# Designing a minibinder against ribose 5-phosphate isomerase B

A methionine on a helix of bacterial ribose 5-phosphate isomerase B marked this site, lying against both the first and third helices of a 64-residue minibinder.

Target sequence: MIALGSDHAGYEYKELLKKHLDALGKPYQDFGTASPDSVDYPDVGHTVSKSVASGKCLRGILICGTGIGMSIVANKHSGIRAAVCESTASAKLSREHNDANILCLGARITPWETAKEIVDTFLTTPFSGGERHMNRIQKIHSLTGL

Starting binder: SLSLAEQYMLYRLDILERALPPLRVRARRAARELREGIEAGKYSLKEAERRVKEVYAKYEPLAD

Structure prediction before any mutation:
Amino acid sequence: MIALGSDHAGYEYKELLKKHLDALGKPYQDFGTASPDSVDYPDVGHTVSKSVASGKCLRGILICGTGIGMSIVANKHSGIRAAVCESTASAKLSREHNDANILCLGARITPWETAKEIVDTFLTTPFSGGERHMNRIQKIHSLTGL
Amino acid sequence: SLSLAEQYMLYRLDILERALPPLRVRARRAARELREGIEAGKYSLKEAERRVKEVYAKYEPLAD
Repeated sequence: MIALGSDHAGYEYKELLKKHLDALGKPYQDFGTASPDSVDYPDVGHTVSKSVASGKCLRGILICGTGIGMSIVANKHSGIRAAVCESTASAKLSREHNDANILCLGARITPWETAKEIVDTFLTTPFSGGERHMNRIQKIHSLTGL
Repeated sequence: SLSLAEQYMLYRLDILERALPPLRVRARRAARELREGIEAGKYSLKEAERRVKEVYAKYEPLAD
């Protein structure tokens, strides 16, 4: 299950992404927002982050104007590793090296066709593993208590 | 005691066991056996990691 969320700035991208995931046959849950009307991004960011942190959704995708606010919200949640990605290279590396579980996108930063490719890369790239990466990831969580 | 990498592997198994849609019965059984073996120090780090990757690869809805 893929958790999806956006504020109003990311609303159109989230709706396009739902159509893209439907075409790929990938299951998702849309946590809002439900319209282009202005909303506070922390509300939806919190709800998506809880779903990923609990394990219900293995991956989350959060979309706001820059993606940065959503990443700040998400990274306050225990067990969350959120990455703002502006390229497929960063999406791939966030998965391979950091086992990132939430992708953050900026609808005002990244053109839709690039955002679609970033999502595809994020969802299909496995964690590479290795003791070095696992040790570092475990320290992220142990040192913060999150 | 468990190394940091072993702690992380146990966390990854725990997350996969909670994921929706749920693991199929054979994969769930394999994940539980693997967790117990890691906790008991049964495997080298490389062998444990290989087995964790195998459990993840069997998760049909989202390969990781």

That methionine was the target's Met134. From there, the modelled interface ran past the target's Asp99 to a loop bearing Gly55 and Leu58. All structures were computed, and every outcome came from comparing predicted interfaces, with nothing measured. Each design was made from, and judged against, the best so far, called the baseline.

## 1. I15S and L45A

With I15S and L45A, predicted binding was reduced. The binder's Ile15, in helix 1, had rested on the target's Gly55, and Leu45, in helix 3, on the target's Glu131. Neither replacement kept a steady contact, probably because both were too short. The binder's Leu20 also lost its backbone hydrogen bonds, and the starting design remained the baseline.

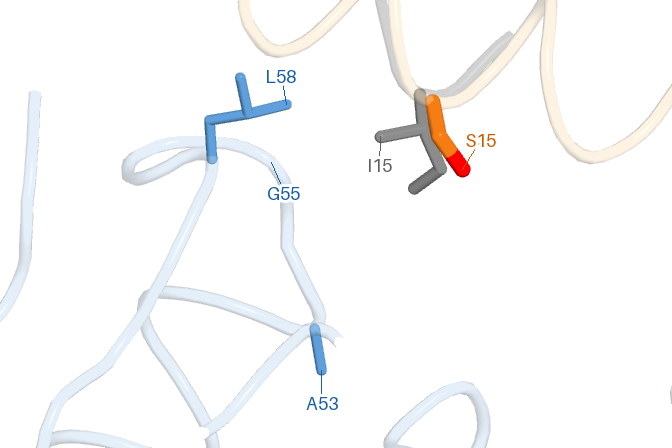
I15S, with the old side chain gray, the new one orange, and target residues Ala53, Gly55 and Leu58 blue. Throughout, dashed lines are the polar contacts of just the one model drawn; the discussion ignores those that don't recur across predictions.

## 2. L16F and L20Y

The design carrying L16F and L20Y was predicted to bind far more weakly. In a binder loop, Leu20 had made backbone hydrogen bonds with the target's Met1 and Lys56, whereas tyrosine only grazed the target's Gly55 and Lys56. In helix 1, Phe16 lost leucine's faint contact with the target's Leu58. The bulkier rings may have shifted this stretch, and neither was kept.

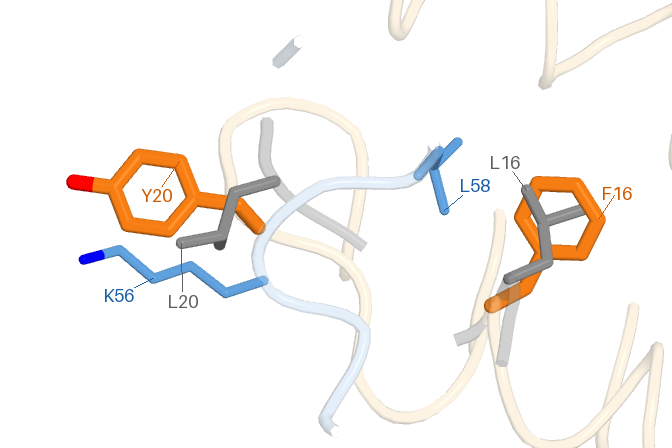
L20Y and L16F beside target residues Lys56 and Leu58.

## 3. R12F and A19S

Predicted affinity was far lower after R12F and A19S, both in helix 1. The binder's Arg12 had formed a salt bridge with the target's Asp99 and leaned on its Phe127, while the binder's Ala19 had met the target's Gly55 and Leu58. The variant could not be placed reliably. Phenylalanine cannot pair with a carboxylate, so losing the bridge was a plausible cause.

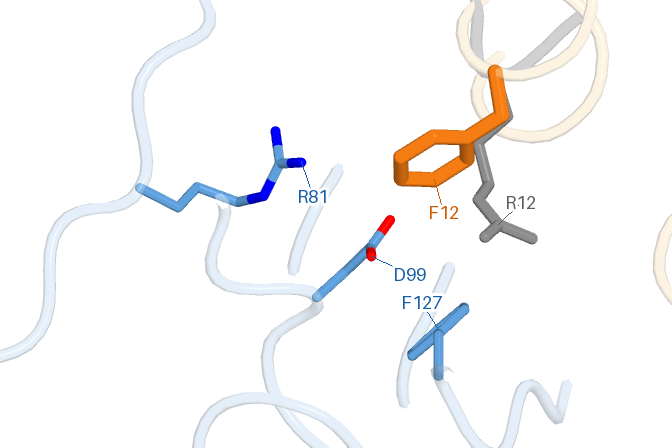
R12F laid onto the earlier design's pose, with target residues Arg81, Asp99 and Phe127.

## 4. R18L and L62V

R18L with L62V greatly reduced predicted binding. The binder's Arg18, in helix 1, had lain against the target's Gly55, and Leu62, in helix 3, against the target's Leu58 and Arg59. No dependable arrangement emerged for the variant. Valine has less reach than leucine and suits helices less well, which may have contributed.

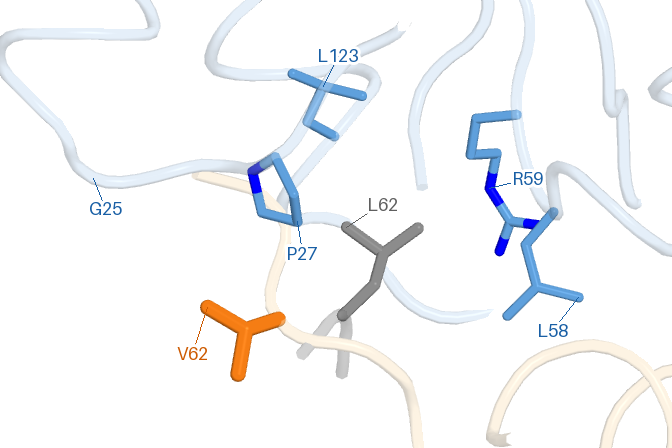
L62V superimposed on the earlier pose, near target residues Pro27, Leu58, Arg59 and Leu123.

## 5. L16E and R18N

Combining L16E and R18N gave a design predicted to bind far worse. The binder's Leu16 had brushed the target's Leu58, and Arg18 had touched the target's Gly55, but the variant's position was too uncertain to assign new contacts. An acid beside a hydrophobic residue could have been costly, as could asparagine's low helix propensity.

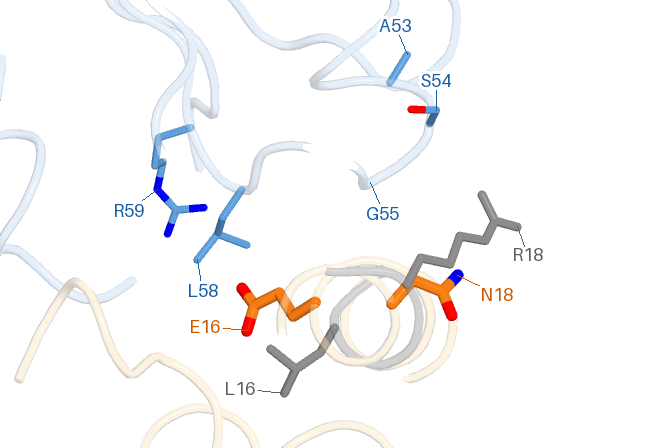
R18N and L16E with target residues Ser54, Gly55, Leu58 and Arg59.

## 6. L4Y and A19L

After L4Y and A19L, predicted affinity was much lower. Early in helix 1, Tyr4 covered the same target residues as leucine had: Asn135, Gln138 and Lys139. The binder's Leu19 still reached the target's Leu58 but lacked alanine's backbone hydrogen bond to the target's Gly55, and neighbouring Leu20 lost its backbone bonds too. A larger side chain at position 19 may have held the chains apart.

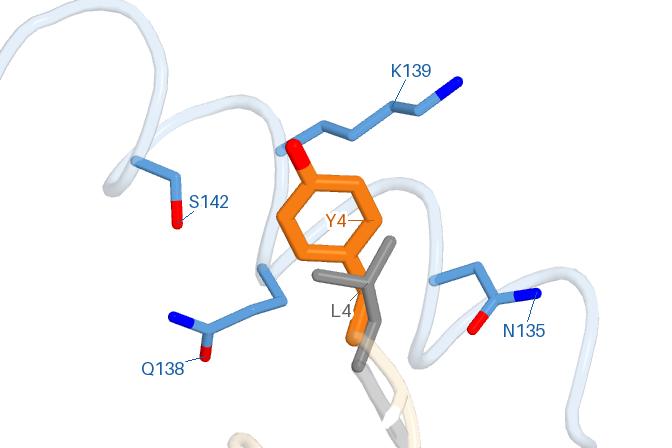
L4Y among target residues Asn135, Gln138, Lys139 and Ser142.

## 7. L4Q and R18H

L4Q and R18H left the binder predicted to bind much more weakly. Its Leu4 had packed along the target's Asn135, Gln138 and Lys139, and its Arg18 against the target's Gly55. The new complex was too uncertain to interpret. Even polar residues offer nonpolar stems, which glutamine might have covered less well than leucine.

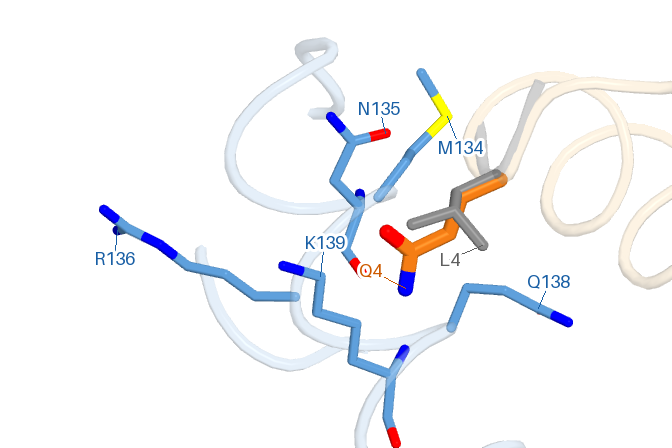
L4Q overlaid on the earlier pose, with target residues Asn135, Gln138 and Lys139.

## 8. Y8L and Y59E

Predicted binding was sharply reduced by Y8L and Y59E. The binder's Tyr8, in helix 1, had hydrogen-bonded to the target's Arg81 and Asp99 while packing against its Met134 and Ile137. In helix 3, Tyr59 had covered the target's Leu58. The variant found no convincing placement, perhaps because leucine lacks tyrosine's hydroxyl and glutamate poorly replaces a ring on a hydrophobic surface.

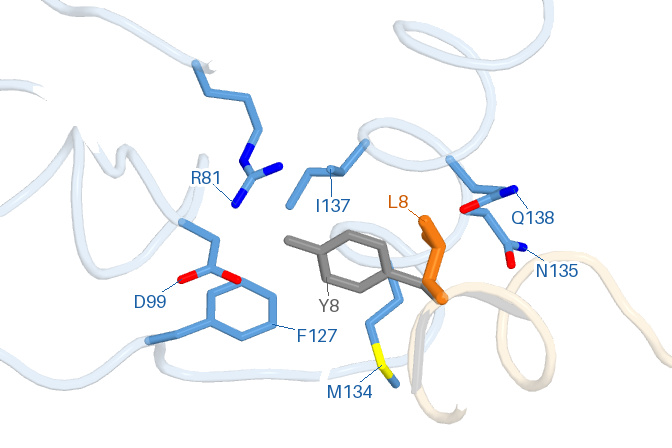
Y8L laid onto the earlier pose, among target residues Arg81, Asp99, Met134 and Ile137.

## 9. Y8W and L62F

The Y8W and L62F design was also predicted to bind far worse. It altered both the binder's Tyr8, beside the target's Arg81 and Asp99, and its Leu62, beside the target's Leu58, and yielded no trustworthy contacts. Tryptophan keeps an aromatic surface but is larger and has no hydroxyl. Together with design 8, this suggested a preference for tyrosine, although position 8 was never changed alone.

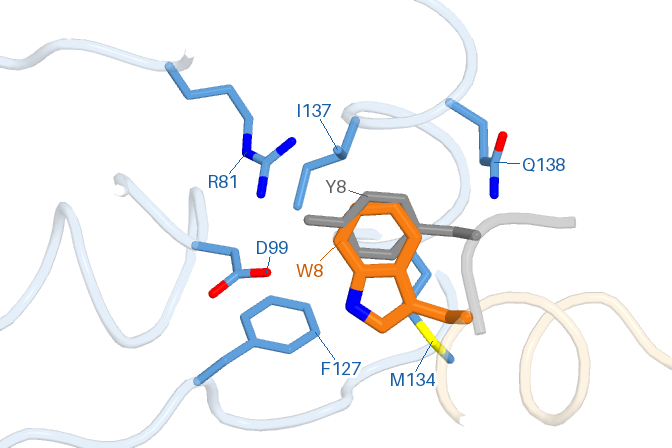
Y8W with target residues Arg81, Asp99, Met134 and Ile137.

## 10. Y59V and L62E

Y59V and L62E together made predicted affinity far lower. Both original residues, in the binder's helix 3, had contacted the target's Leu58, and the variant's binding mode was unresolved. A small valine and a charged glutamate probably offered that leucine less cover, even with the target's Arg59 nearby as a possible partner for the acid.

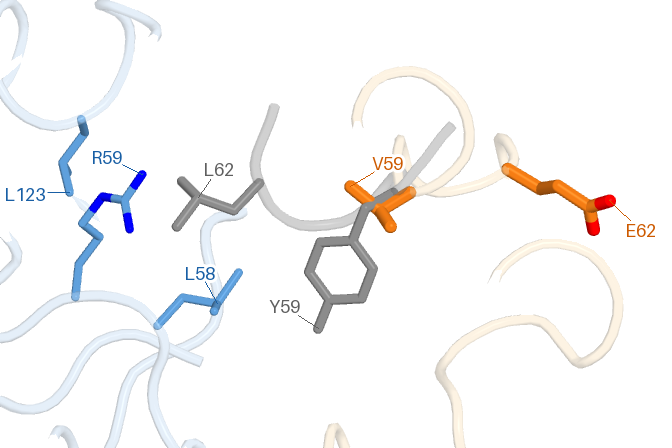
L62E and Y59V superimposed on the earlier pose, beside target residues Leu58, Arg59 and Leu123.

## 11. R18Y and L62Q

With R18Y and L62Q, the binder was predicted to bind far more weakly, so the starting design was still the baseline. Whether contacts with the target's Gly55, Leu58 and Arg59 survived could not be told from the uncertain model. Smaller, aromatic, charged and polar replacements for the binder's Leu62 had all fared poorly. Leucine's shape may have mattered, but a second substitution confounded each comparison.

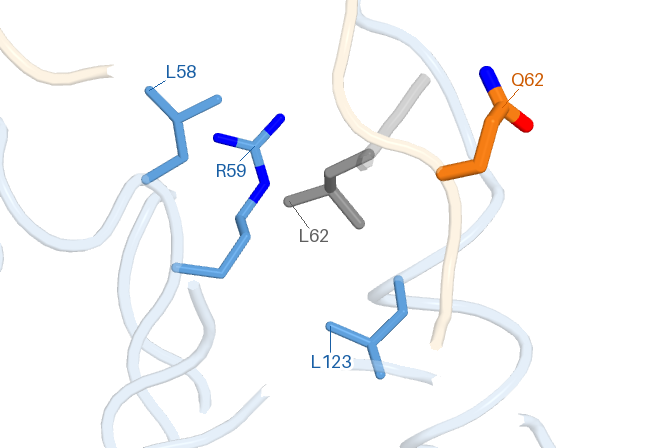
L62Q overlaid on the earlier pose, with target residues Leu58, Arg59 and Leu123.

## 12. L20F and E49M

With L20F and E49M, predicted binding was improved. In helix 3, the binder's Glu49 had touched the target's Gly129 and Met134 and hydrogen-bonded to its Gly130 backbone. Methionine instead packed against the target's Gly130, Glu131 and Met134, where a flexible nonpolar chain plausibly fitted better than an acid.

The binder's Phe20 kept none of leucine's steady contacts, and its Ile15 packing and Lys53 hydrogen bond were lost as well. The contacts therefore pointed toward Met49, without isolating its effect. Both substitutions entered the new baseline.

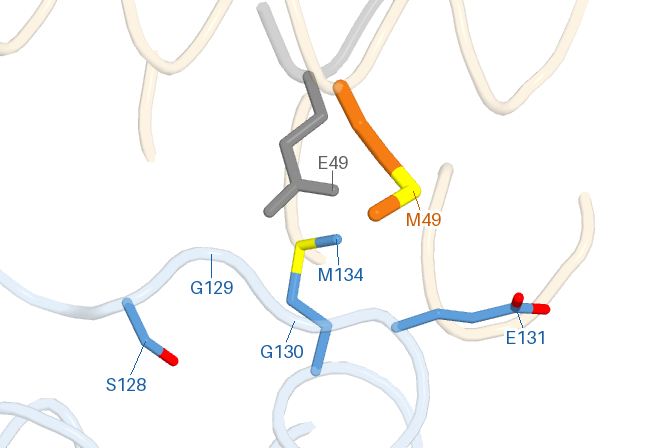
E49M beside target residues Gly129, Gly130, Glu131 and Met134.

## 13. Y11R and V52L

Adding Y11R and V52L lowered predicted affinity relative to the new baseline. In helix 1, the binder's Tyr11 had hydrogen-bonded to the backbone of the target's Gly79, whereas arginine lay against the target's His141. Binder position 52, in helix 3, had no steady target contact either way. The lost hydrogen bond was a possible cause, and neither substitution was retained.

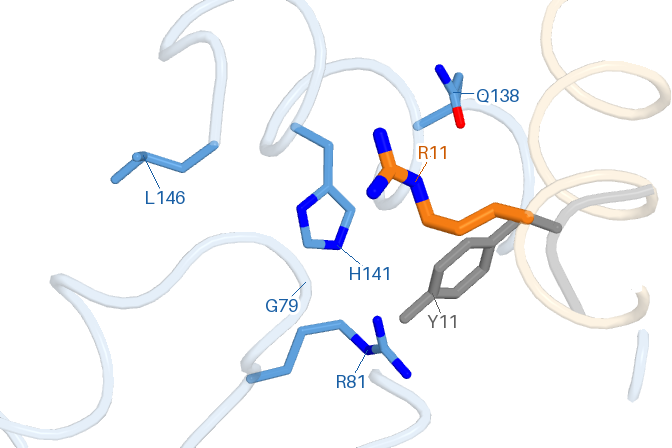
Y11R with target residues Gly79, Arg81 and His141.

## 14. L4Q and L45Y

L4Q paired with L45Y was predicted to bind much worse. The binder's Leu4 had met the target's Asn135, Gln138 and Lys139, and Leu45 the target's Glu131, but the variant could not be positioned with confidence. L4Q had now accompanied a large loss with two different partners, strengthening the inference that leucine suited this target helix.

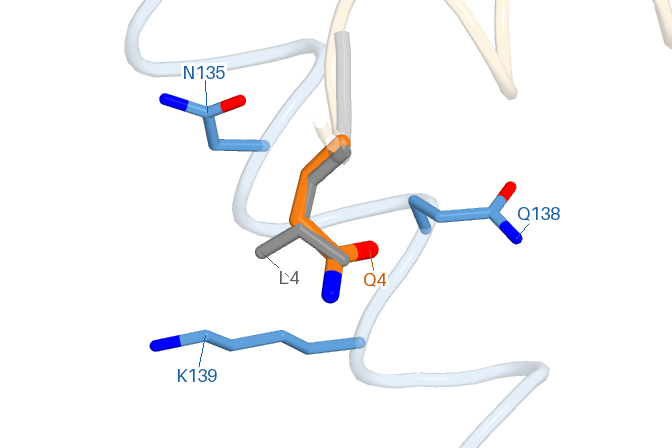
L4Q beside target residues Asn135, Gln138 and Lys139.

## 15. Q7E and I15L

Predicted binding was probably reduced by Q7E and I15L, both in helix 1. The binder's Glu7 kept glutamine's hydrogen bond to the target's Gln138 but not its packing, and position 15 only skimmed the target before and after. The binder's Tyr11 also lost its bond to the target's Gly79. These losses may explain the likely decline, and the baseline stood.

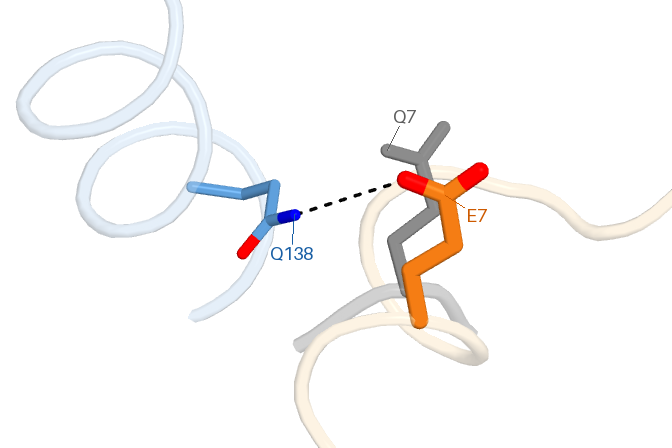
Q7E next to target residue Gln138.

## 16. R18Q and M49Q

R18Q and M49Q gave far lower predicted affinity and were not carried forward. In this baseline, the binder's Arg18 had hydrogen-bonded to the target's Ser54 backbone; glutamine made no lasting contact. The binder's Gln49 still touched the target's Met134 and bonded to its Gly129 backbone, but gave up packing on Gly130 and Glu131. The binder's Gln7 lost its hydrogen bond too. As in design 12, nonpolar packing at position 49 seemed worth more than a polar bond.

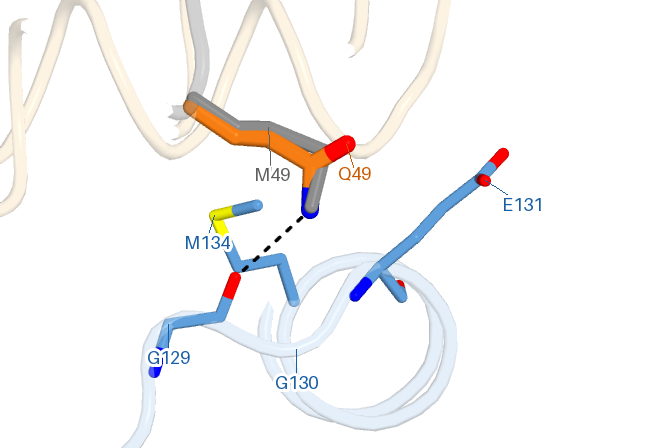
M49Q with target residues Gly129, Gly130, Glu131 and Met134.

## 17. L23E and D64L

The design carrying L23E and D64L was predicted to bind far more tightly, and both were kept. The binder's terminal Asp64 had formed salt bridges with the target's Arg59 and Arg95 in the starting design, but in the baseline it merely grazed the target's Met1 and Pro27. Leucine packed against the target's Leu58 and Arg59, plausibly burying nonpolar surface. Binder loop position 23 made no steady target contact before or after, although an indirect contribution could not be excluded.

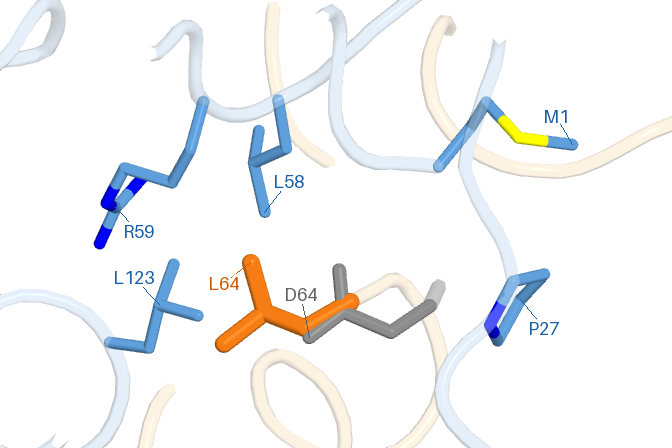
D64L among target residues Met1, Pro27, Leu58, Arg59 and Leu123.

## What the predictions favored

Design 17 was the best overall, carrying L20F, L23E, E49M and D64L, and was predicted to bind far better than the start.

Final binder: SLSLAEQYMLYRLDILERAFPPERVRARRAARELREGIEAGKYSLKEAMRRVKEVYAKYEPLAL

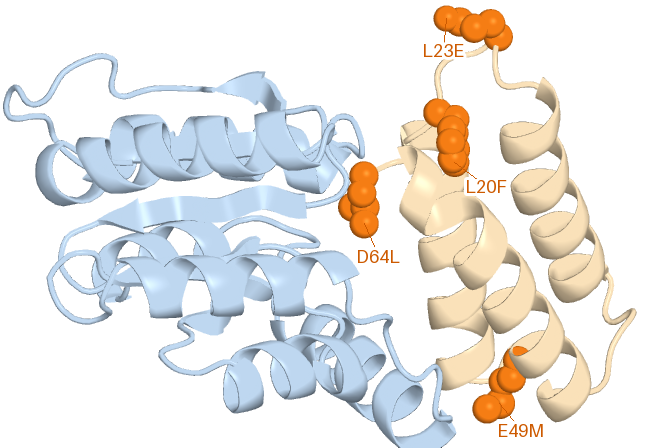
The whole final complex, with the target pale blue, the binder pale orange and side chains that differ from the start as orange spheres.

In this confidently modelled interface, the binder's Glu60 made the salt bridges to the target's Arg59 and Arg95. The binder's Ala63 formed a backbone hydrogen bond with the target's Met1 and packed against its Leu58.

Because substitutions came in pairs, preferences at single positions remained inferences. In binder helix 1, the predictions favored leucine at position 4 along the target helix, tyrosine at 8 for the target's Arg81 and Asp99, and arginine at 12 for that same aspartate. Gln7 and Tyr11 of the binder added hydrogen bonds, and its small Ala19 fitted against the target's Leu58. Further along the binder, they favored flexible nonpolar side chains: Leu45 and Met49 over the target's Glu131 and Met134 patch, and Leu64 over its Leu58 and Arg59. They argued against polar residues at binder positions 4 and 49, added bulk at 19, and replacing Tyr8, Arg12, Arg18, Tyr59 or Leu62.